# Talking through a minibinder for a bacterial Hpt domain

The target is an Hpt domain-containing protein from Gammaproteobacteria.

Target sequence: MSQSVDTDNLEMLKEVIGDDLIEILQAYLDTTPAIMMKIQSSLNMGDAASVQLNAHTLKGSSANIGATLLPDLSAQLESLAKAGDLSTQAESIYSSIIQEDRNVSLFLKTYIQQF

Starting minibinder sequence: SFEEKIKKQIKMAKLIFRIARKIADSFKELIDSDDDDEEELEKRKKALIPAIKFLVGLIEQFIEQNQ

Co-folded model of the target and the binder:
């Protein structure tokens, strides 16, 4: 798992849906910061239901654009939140989510520019 | 705001329909195959399963966000 986004998958989608791919990727970039902020504030407040909901959303949205690590990390946070566990392990996973969100976002911005 | 949420939902629904139509057109091109562009058709054939999975994922996200 050496790449944050499956580039081959994006190229295959581009062959079928053309420029509509850009619109989807841009929508991801536009909406993801709010999801991240909601996860952070929900962790701060101990709101496990909100952490679960927003981690679930991030899992689905990142998987759909071909992210590799980010859906797995999001699933782990979703599972901990479902169990009501917002401890040090949840904070550690969220720290990894922050880093991987940065990696995915940077890749997508570059990919859109070179489209 | 409620009005802006509805606008975003309609925009996403229209985009999903456009993508679904492009996938259907790709199926039609496979059925109607043209020997002049055989290599291009093979690329499109290879991409159809990922494209269908992508469309299903978009529809699932859309449904979940409108609950």
């Amino acid at each position: 798992m050496s790449q944050s986004v499956d580039t081959d998958n994006l190229e295959m989608l581009k062959e079928v849906i053309g420029d509509d791919l850009i619109e989807i990727l841009q929508a991801y970039l536009d909406t993801t910061p709010a999801i991240m902020m909601k996860i952070q504030s929900s962790l701060n407040m101990g709101d496990a239901a909100s952490v679960q909901l927003n981690a679930h959303t991030l899992k689905g949205s990142s998987a759909n654009i071909g992210a590799t690590l980010l859906p797995d990390l999001s699933a782990q946070l979703e599972s901990l939140a479902k169990a009501g566990d917002l401890s040090t392990q949840a904070e550690s996973i969220y720290s990894s989510i922050i880093q991987e969100d940065r990696n995915v976002s940077l890749f997508l911005k570059t990919y859109i520019q070179q489209f | 705001s409620f009005e802006e949420k509805i606008k975003k939902q309609i925009k996403m629904a229209k985009l999903i329909f456009r993508i679904a139509r492009k996938i259907a057109d790709s199926f039609k091109e496979l059925i109607d195959s043209d020997d002049d562009d055989e290599e291009e058709l093979e690329k499109r054939k290879k991409a159809l399963i990922p494209a269908i999975k992508f469309l299903v994922g978009l529809i699932e996200q859309f449904i979940e966000q409108n609950q």

Every structure and every effect described here is computed by a prediction model, not measured, and real binding may differ.

## 1. K22->N with Q61->L

The first candidate carries two mutations. On the binder's first helix, K22 forms a salt bridge with the target's D20, rests on I17 and hydrogen-bonds to I17's backbone. On the second helix, Q61 hydrogen-bonds to the backbone of the target's G60 and lies against S61. The mutations are K22->N and Q61->L.

Predicted binding is much weaker, so the starting design remains the incumbent. N22 only grazes the target's V16, I17 and D20, while L61 rests on G60, S61 and N64. A likely reason is the lost positive charge opposite D20, though the pair doesn't separate the two mutations.

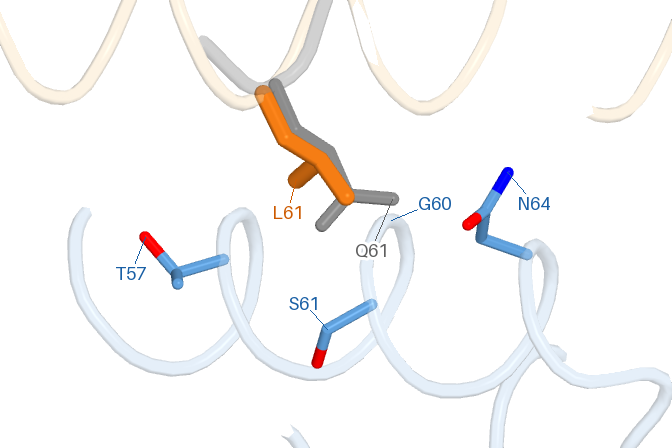
Close-up of Q61->L, with the old side chain in gray, the new one in orange and the target's T57, G60, S61 and N64 in blue. Each close-up shows one of several predicted models, with close polar atoms joined by dashes; the text counts only contacts that most of the models share.

## 2. I19->V with L58->Q

Here both mutations touch greasy positions. Binder I19 sits against the target's I17, D20 and I24, and binder L58 also covers I24. I19->V trims a side chain; L58->Q swaps a nonpolar one for a polar one.

The pair is computed to be unfavorable, and the incumbent stays. V19 keeps only I17, and Q58 makes just a light contact with the target's N64. Between them, the mutations strip nonpolar cover from I24, which probably contributes to the loss.

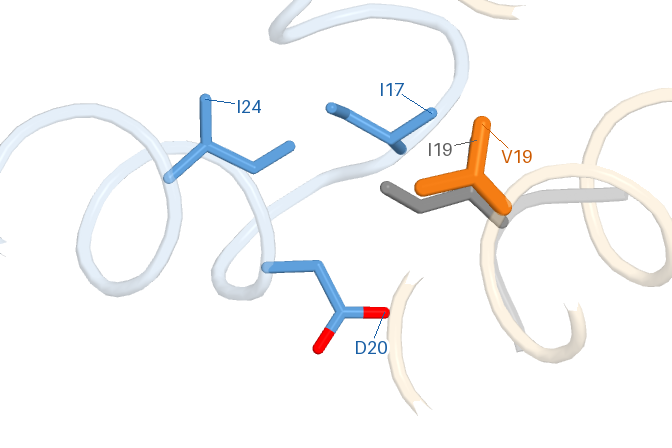
Close-up of I19->V beside the target's I17, D20 and I24.

## 3. K22->E with R44->I

Back to K22, with its salt bridge to the target's D20 and its contacts at I17. This time the mutation is K22->E, which reverses the charge. It comes with R44->I, at a second-helix position that has no lasting contact with the target.

The candidate underperforms the incumbent in silico, which therefore carries on. E22 still rests on the target's I17, but now holds a negative charge near D20, and I44 touches nothing. Repulsion between like charges is the plausible culprit.

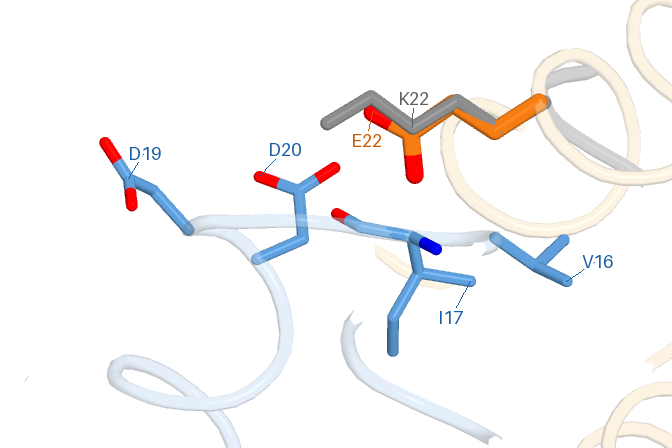
Close-up of K22->E beside the target's V16, I17, D19 and D20.

## 4. S26->D with F54->H

F54, on the binder's second helix, reaches four target residues: L13, I17, I24 and N64. S26, on the first helix, merely brushes V16. The mutations are F54->H and S26->D.

A large predicted loss follows, and the incumbent is unchanged. The model no longer settles on a reliable placement for the binder, so there are no new contacts to interpret. Histidine is more polar than phenylalanine and may suit the nonpolar L13, I17 and I24 poorly, but S26->D could share the blame.

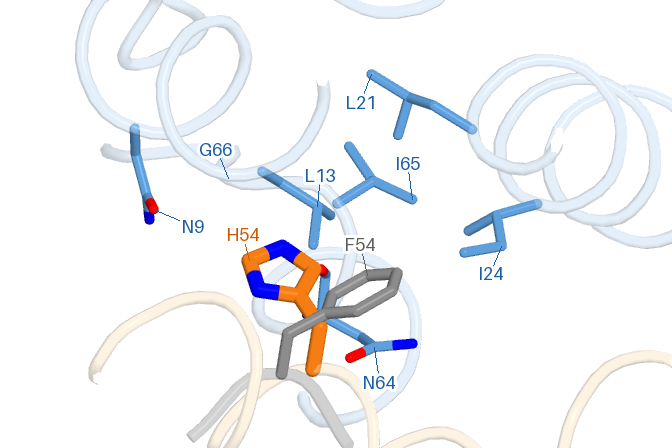
Close-up of F54->H with the target's N9, L13, L21, I24, N64, I65 and G66.

## 5. K11->S with I19->L

Binder I19 returns, still set against the target's I17, D20 and I24. The mutation I19->L keeps it nonpolar and the same size, changing only where the side chain branches. Its partner is K11->S, which removes a lysine that lightly touches the target's E23.

This candidate is predicted to weaken binding greatly, so the incumbent holds. L19 retains I17 alone, S11 reaches nothing, and binder L58 also loses the target's I24. The altered branching may fit this spot less well, although the two mutations remain untested apart.

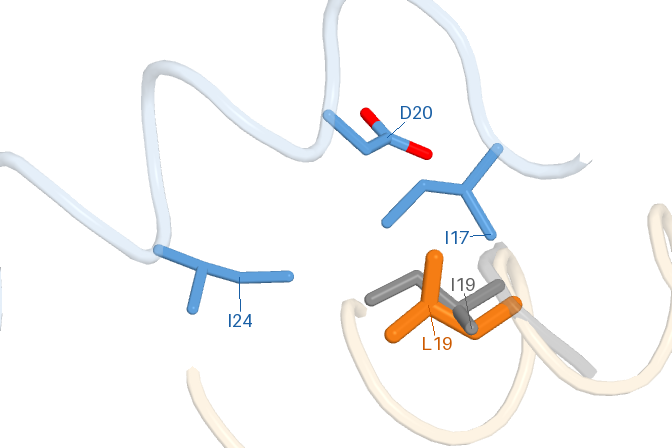
Close-up of I19->L beside the target's I17, D20 and I24.

## 6. S33->A with F54->L

F54 is up again, with its contacts to the target's L13, I17, I24 and N64. The mutation F54->L gives a smaller side chain that is still nonpolar. S33->A accompanies it, in the loop between the helices, away from the target.

The pair outperforms the incumbent in silico and becomes the new incumbent, carrying both A33 and L54 forward. L54 keeps L13, I24 and N64 but gives up I17. Nearby, binder P50 now meets the target's L13, and Q61 hydrogen-bonds to N64. Leucine may simply fit this site with less crowding, though S33->A is not ruled out as a contributor.

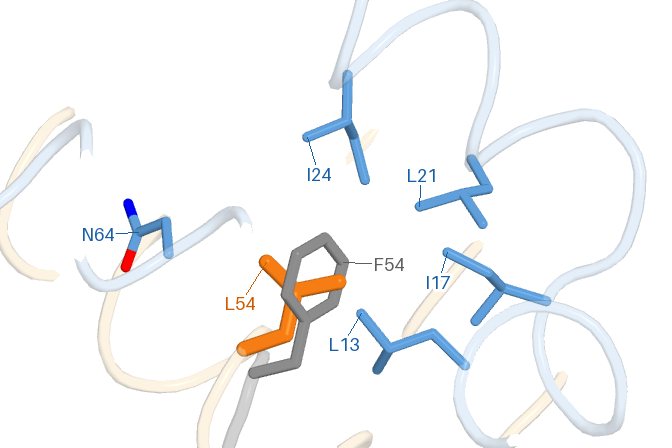
Close-up of F54->L with the target's L13, I17, L21, I24 and N64.

## 7. I23->V with K43->R

Two conservative mutations come next. Binder I23 skims the target's V16, and K43 passes close to the target's E15. I23->V shortens a nonpolar side chain; K43->R keeps the positive charge.

Predicted binding is essentially level, and the incumbent is retained. V23 skims V16 just as before, while R43 forms a salt bridge with E15. The contacts don't explain why that extra bridge brings no predicted gain.

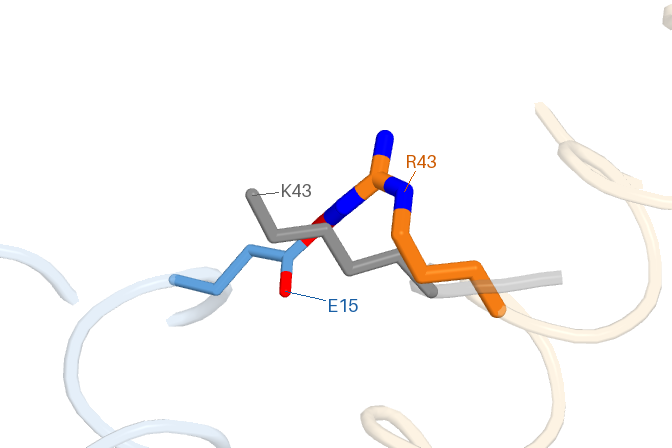
Close-up of K43->R beside the target's E15.

## 8. L58->W with E64->Q

In the incumbent, binder L58 lightly touches the target's I24 and N64, and E64 hydrogen-bonds to the target's H56. The mutations are L58->W, a large increase in size, and E64->Q, which removes a negative charge.

The result is computed to be strongly unfavorable, leaving the incumbent in place. W58 covers the target's I24 and A27, yet Q64 loses H56 altogether, and binder Q61 loses its hydrogen bond to N64. More nonpolar contact at one position evidently doesn't make up for the rest; the missing polar contacts are a reasonable suspect.

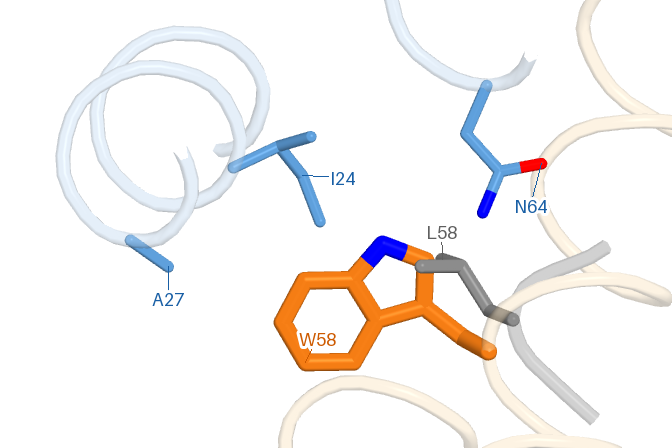
Close-up of L58->W beside the target's I24, A27 and N64.

## 9. A47->N with L48->I

A47 rests on the target's M12, and its neighbor L48 grazes V16. A47->N introduces a polar side chain, while L48->I only moves a branch.

The candidate performs on a par with the incumbent, which is kept. N47 holds M12 and adds the target's E15, I48 grazes V16 as before, and binder K46 now reaches M12. Asparagine is small and polar enough to sit beside both a methionine and a glutamate, which may be why it is tolerated.

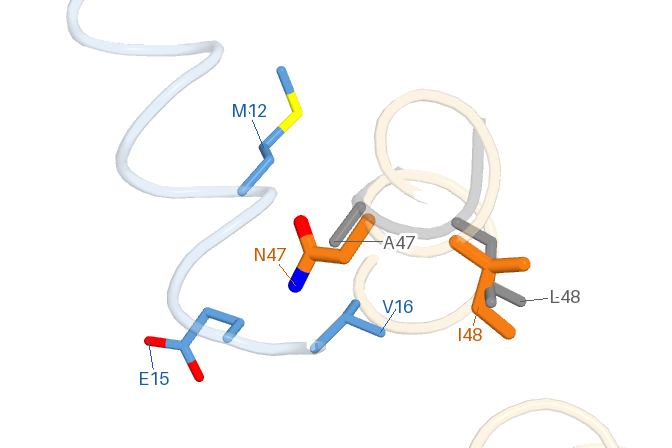
Close-up of A47->N and L48->I with the target's M12, E15 and V16.

## 10. K28->D with A47->S

A47, against the target's M12, now receives the mutation A47->S. K28->D reverses a charge on the first helix, at a site that doesn't meet the target.

No meaningful change is predicted, and the incumbent continues. S47 stays on M12, and D28 is as remote from the target as K28 was. Serine is only slightly larger than alanine, which fits the quiet result.

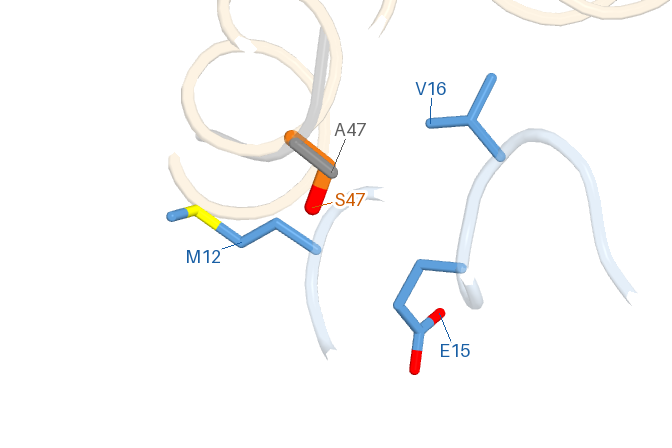
Close-up of A47->S beside the target's M12, E15 and V16.

## 11. I19->Y with L54->K

Both mutations fall on nonpolar contact positions. Binder I19 lies against the target's I17 and I24, and L54 against L13, I24 and N64. I19->Y brings in a bulky aromatic, and L54->K a positive charge.

A severe predicted loss results, and the incumbent stands. The model cannot place this binder dependably, so its contacts can't be read. A charge set among L13 and I24 is a likely problem, as is tyrosine's bulk, but the pair leaves their shares unknown.

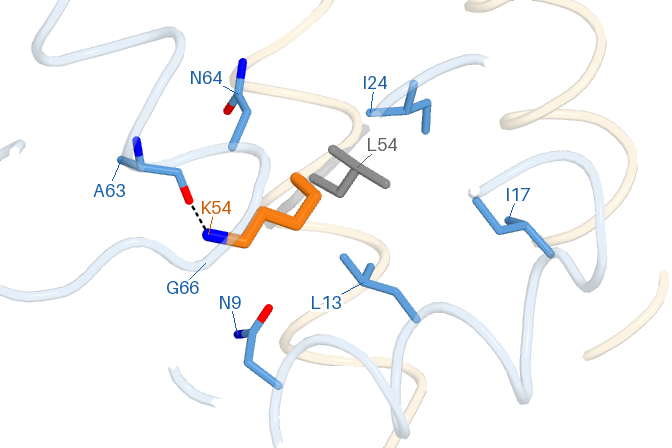
Close-up of L54->K with the target's N9, L13, I17, I24, A63, N64 and G66.

## 12. A51->E with L58->V

Binder A51 sits on the target's V16, and L58 lightly touches I24 and N64. The mutations are A51->E, from small and nonpolar to larger and charged, and L58->V, which shortens the side chain.

Predicted binding is far weaker, and the incumbent survives. Once more no trustworthy placement emerges. Putting a negative charge where alanine met valine is the more obvious concern, but L58->V may also matter.

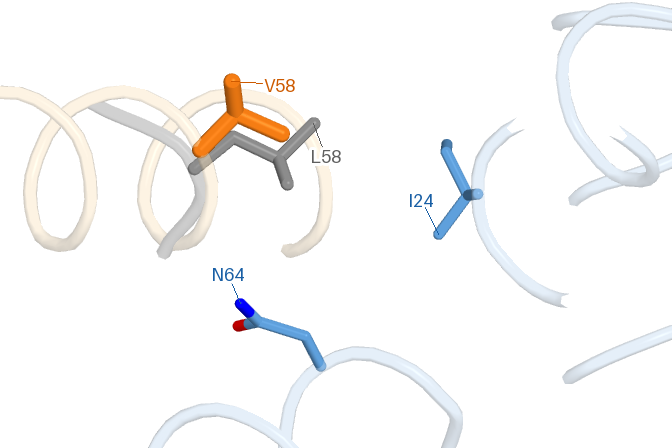
Close-up of L58->V, laid onto the earlier design's pose, with the target's I24 and N64.

## 13. R18->W with A47->S

Binder R18 forms salt bridges with the target's D20 and E23. Its mutation is R18->W. A47->S appears again at the position resting on M12.

This candidate falls far behind in silico, so the incumbent remains. W18 merely brushes D20, whereas S47 keeps M12. Since A47->S made no difference beside K28->D, suspicion leans toward R18->W: bulky, uncharged tryptophan leaves both acids without a polar partner here.

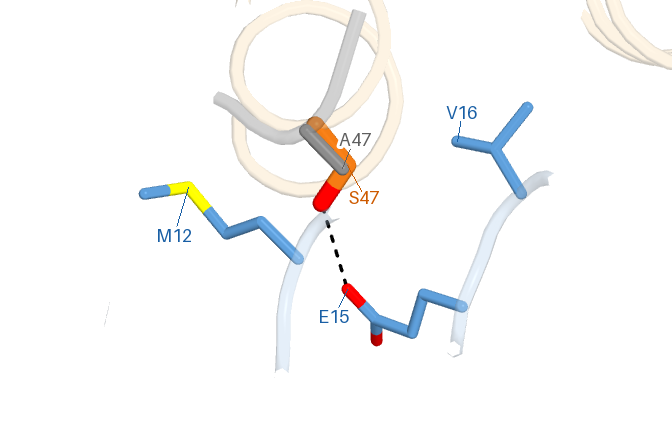
Close-up of A47->S beside the target's M12, E15 and V16.

## 14. I23->M with G57->T

I23 skims the target's V16, and G57, on the second helix, grazes N64. I23->M lengthens a nonpolar side chain, and G57->T puts one where glycine has none.

The pair is predicted to weaken binding sharply; the incumbent is not displaced. M23 still skims V16, and T57 actually gains contact with the target's G60 and N64. Meanwhile binder I19 loses the target's I24. Added bulk may disturb the fit, but which mutation is responsible stays open.

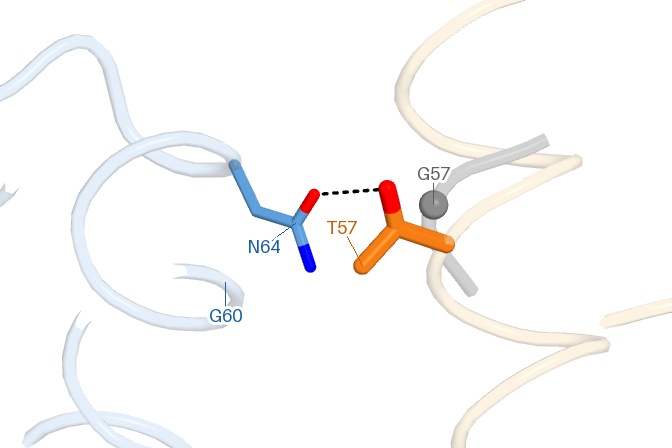
Close-up of G57->T beside the target's G60 and N64.

## 15. A47->N with P50->A

A47->N returns with a new partner. A47 rests on the target's M12, while P50, one turn along the helix, meets M12 and L13. P50->A makes that side chain smaller.

Predicted binding is stronger, and this candidate becomes the incumbent, carrying N47 and A50 forward. N47 touches M12 and E15, A50 keeps M12 but drops L13, and binder Q61 now lies against the target's S61. These contacts don't clearly explain the gain. A47->N was neutral beside L48->I, so P50->A, or the combination, may matter more.

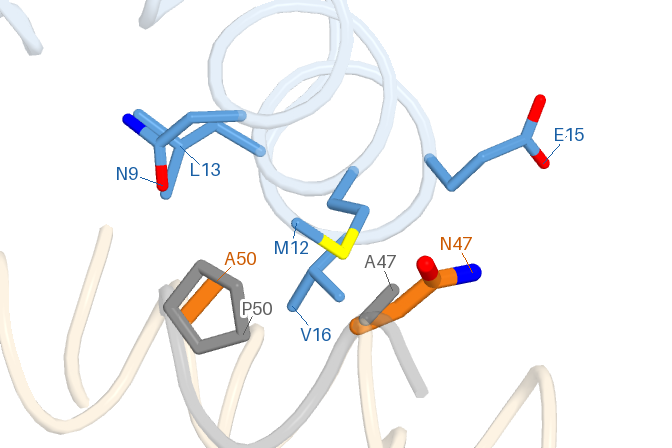
Close-up of A47->N and P50->A with the target's N9, M12, L13, E15 and V16.

## 16. K11->V with L15->W

Binder L15 lies against the target's D20, E23 and I24, and K11 brushes E23. The mutations are L15->W and K11->V.

The candidate underperforms, and the incumbent keeps its place. W15 hydrogen-bonds to E23 and covers E23, I24 and A27, but no longer D20; V11 reaches nothing. On contacts alone this looks respectable, so they don't account for the predicted loss.

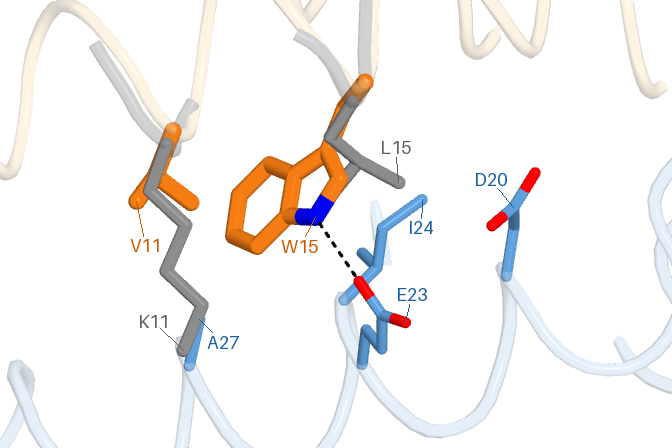
Close-up of L15->W and K11->V with the target's D20, E23, I24 and A27.

## 17. K11->H with R18->S

K11 again brushes the target's E23, and R18 bridges D20 and E23. K11->H and R18->S both alter how the binder meets those acids.

The prediction is a draw, and the incumbent is kept. H11 hydrogen-bonds to E23, S18 hydrogen-bonds to D20, and binder I19 adds contact with D20. Both acids keep a polar partner, which may offset the missing salt bridges.

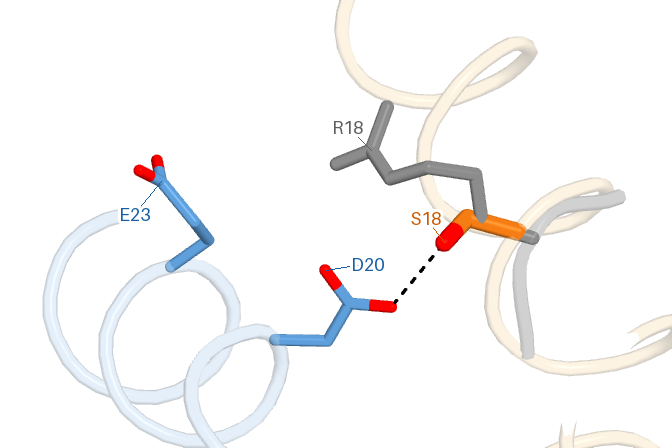
Close-up of R18->S beside the target's D20 and E23.

## 18. R18->K with L54->R

R18, with its two salt bridges, mutates to lysine, R18->K, keeping the charge. L54, resting on the target's L13 and N64, mutates to arginine, L54->R.

A large loss is predicted, and the incumbent endures. K18 keeps the salt bridge with D20 but not the one with E23. R54 hydrogen-bonds to the target's N9 and lies against N9 and N64, and the whole binder shifts, costing A51 its contact with V16. Arginine's size and charge seem ill suited to the spot beside L13, though R18->K is not cleared.

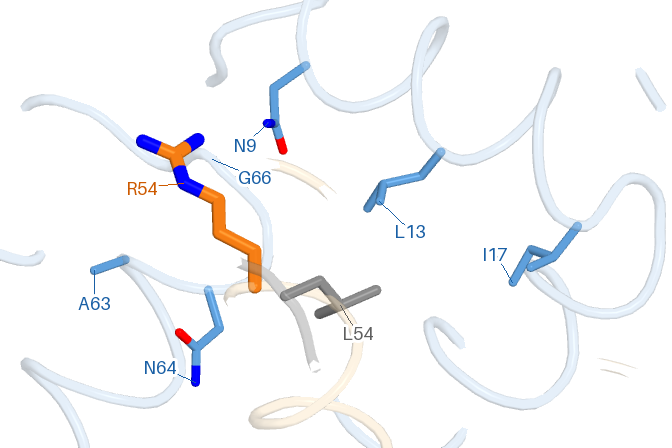
Close-up of L54->R with the target's N9, L13, I17, A63, N64 and G66.

## 19. K11->E with G57->S

K11, near the target's E23, mutates to glutamate, K11->E. G57, grazing N64, mutates to serine, G57->S.

Neither gain nor loss of note is predicted, so the incumbent stays. E11 places a negative charge near E23, while S57 hydrogen-bonds to N64. The new hydrogen bond may balance the unfavorable charge.

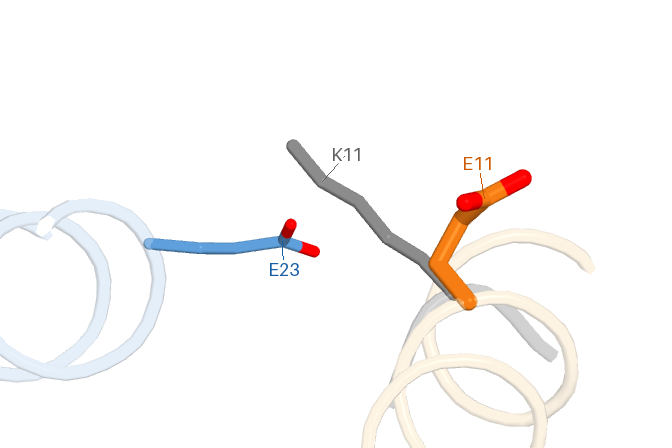
Close-up of K11->E beside the target's E23.

## The final design

The best design overall is therefore the incumbent from candidate 15. It differs from the start by S33->A, A47->N, P50->A and F54->L, and its predicted binding is far stronger than the starting design's.

Final minibinder sequence: SFEEKIKKQIKMAKLIFRIARKIADSFKELIDADDDDEEELEKRKKNLIAAIKLLVGLIEQFIEQNQ

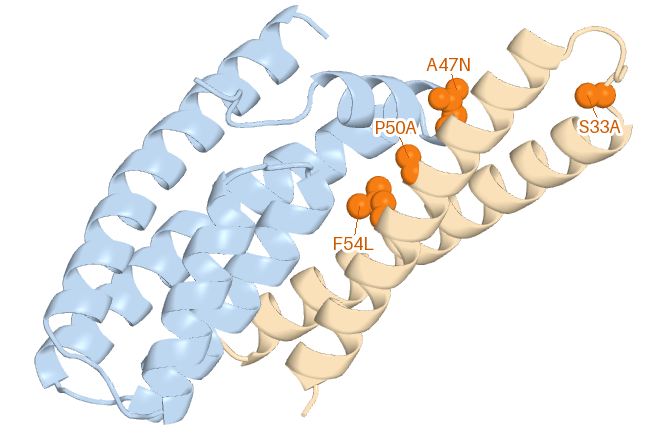
The whole final complex, with the target in pale blue, the binder in pale orange and the side chains that differ from the start as orange spheres.

## What this target wants from a binder

The predictions favor a nonpolar core facing the target's L13, I17 and I24. Position 54 wants an uncharged, nonpolar side chain: leucine does best, phenylalanine serves in the start, and histidine, lysine and arginine all appear in heavily losing pairs. Isoleucine is favored at 19, where valine, leucine and tyrosine each sit in a losing pair. Leucine is the safest choice at 15 and 58, and a small nonpolar residue at 51, again judged from pairs.

Around that core, charge matters. K22 suits the target's D20, and both replacements tried there accompany losses. R18 answers D20 and E23, but serine is tolerated beside K11->H, so a polar partner may be enough; tryptophan is best avoided. E64 and Q61 offer polar contacts to the target's H56 and to the G60 to N64 stretch, and are worth keeping, though neither was tested alone.

Some positions are forgiving. Position 47 accepts small polar residues, and 11 appears to accept histidine or glutamate. At 57, serine passes while threonine appears in a losing pair, so added bulk there calls for caution. Above all, the predictions advise against judging a mutation by how much it touches: larger side chains at 15 and 58 gain contacts within pairs that still lose.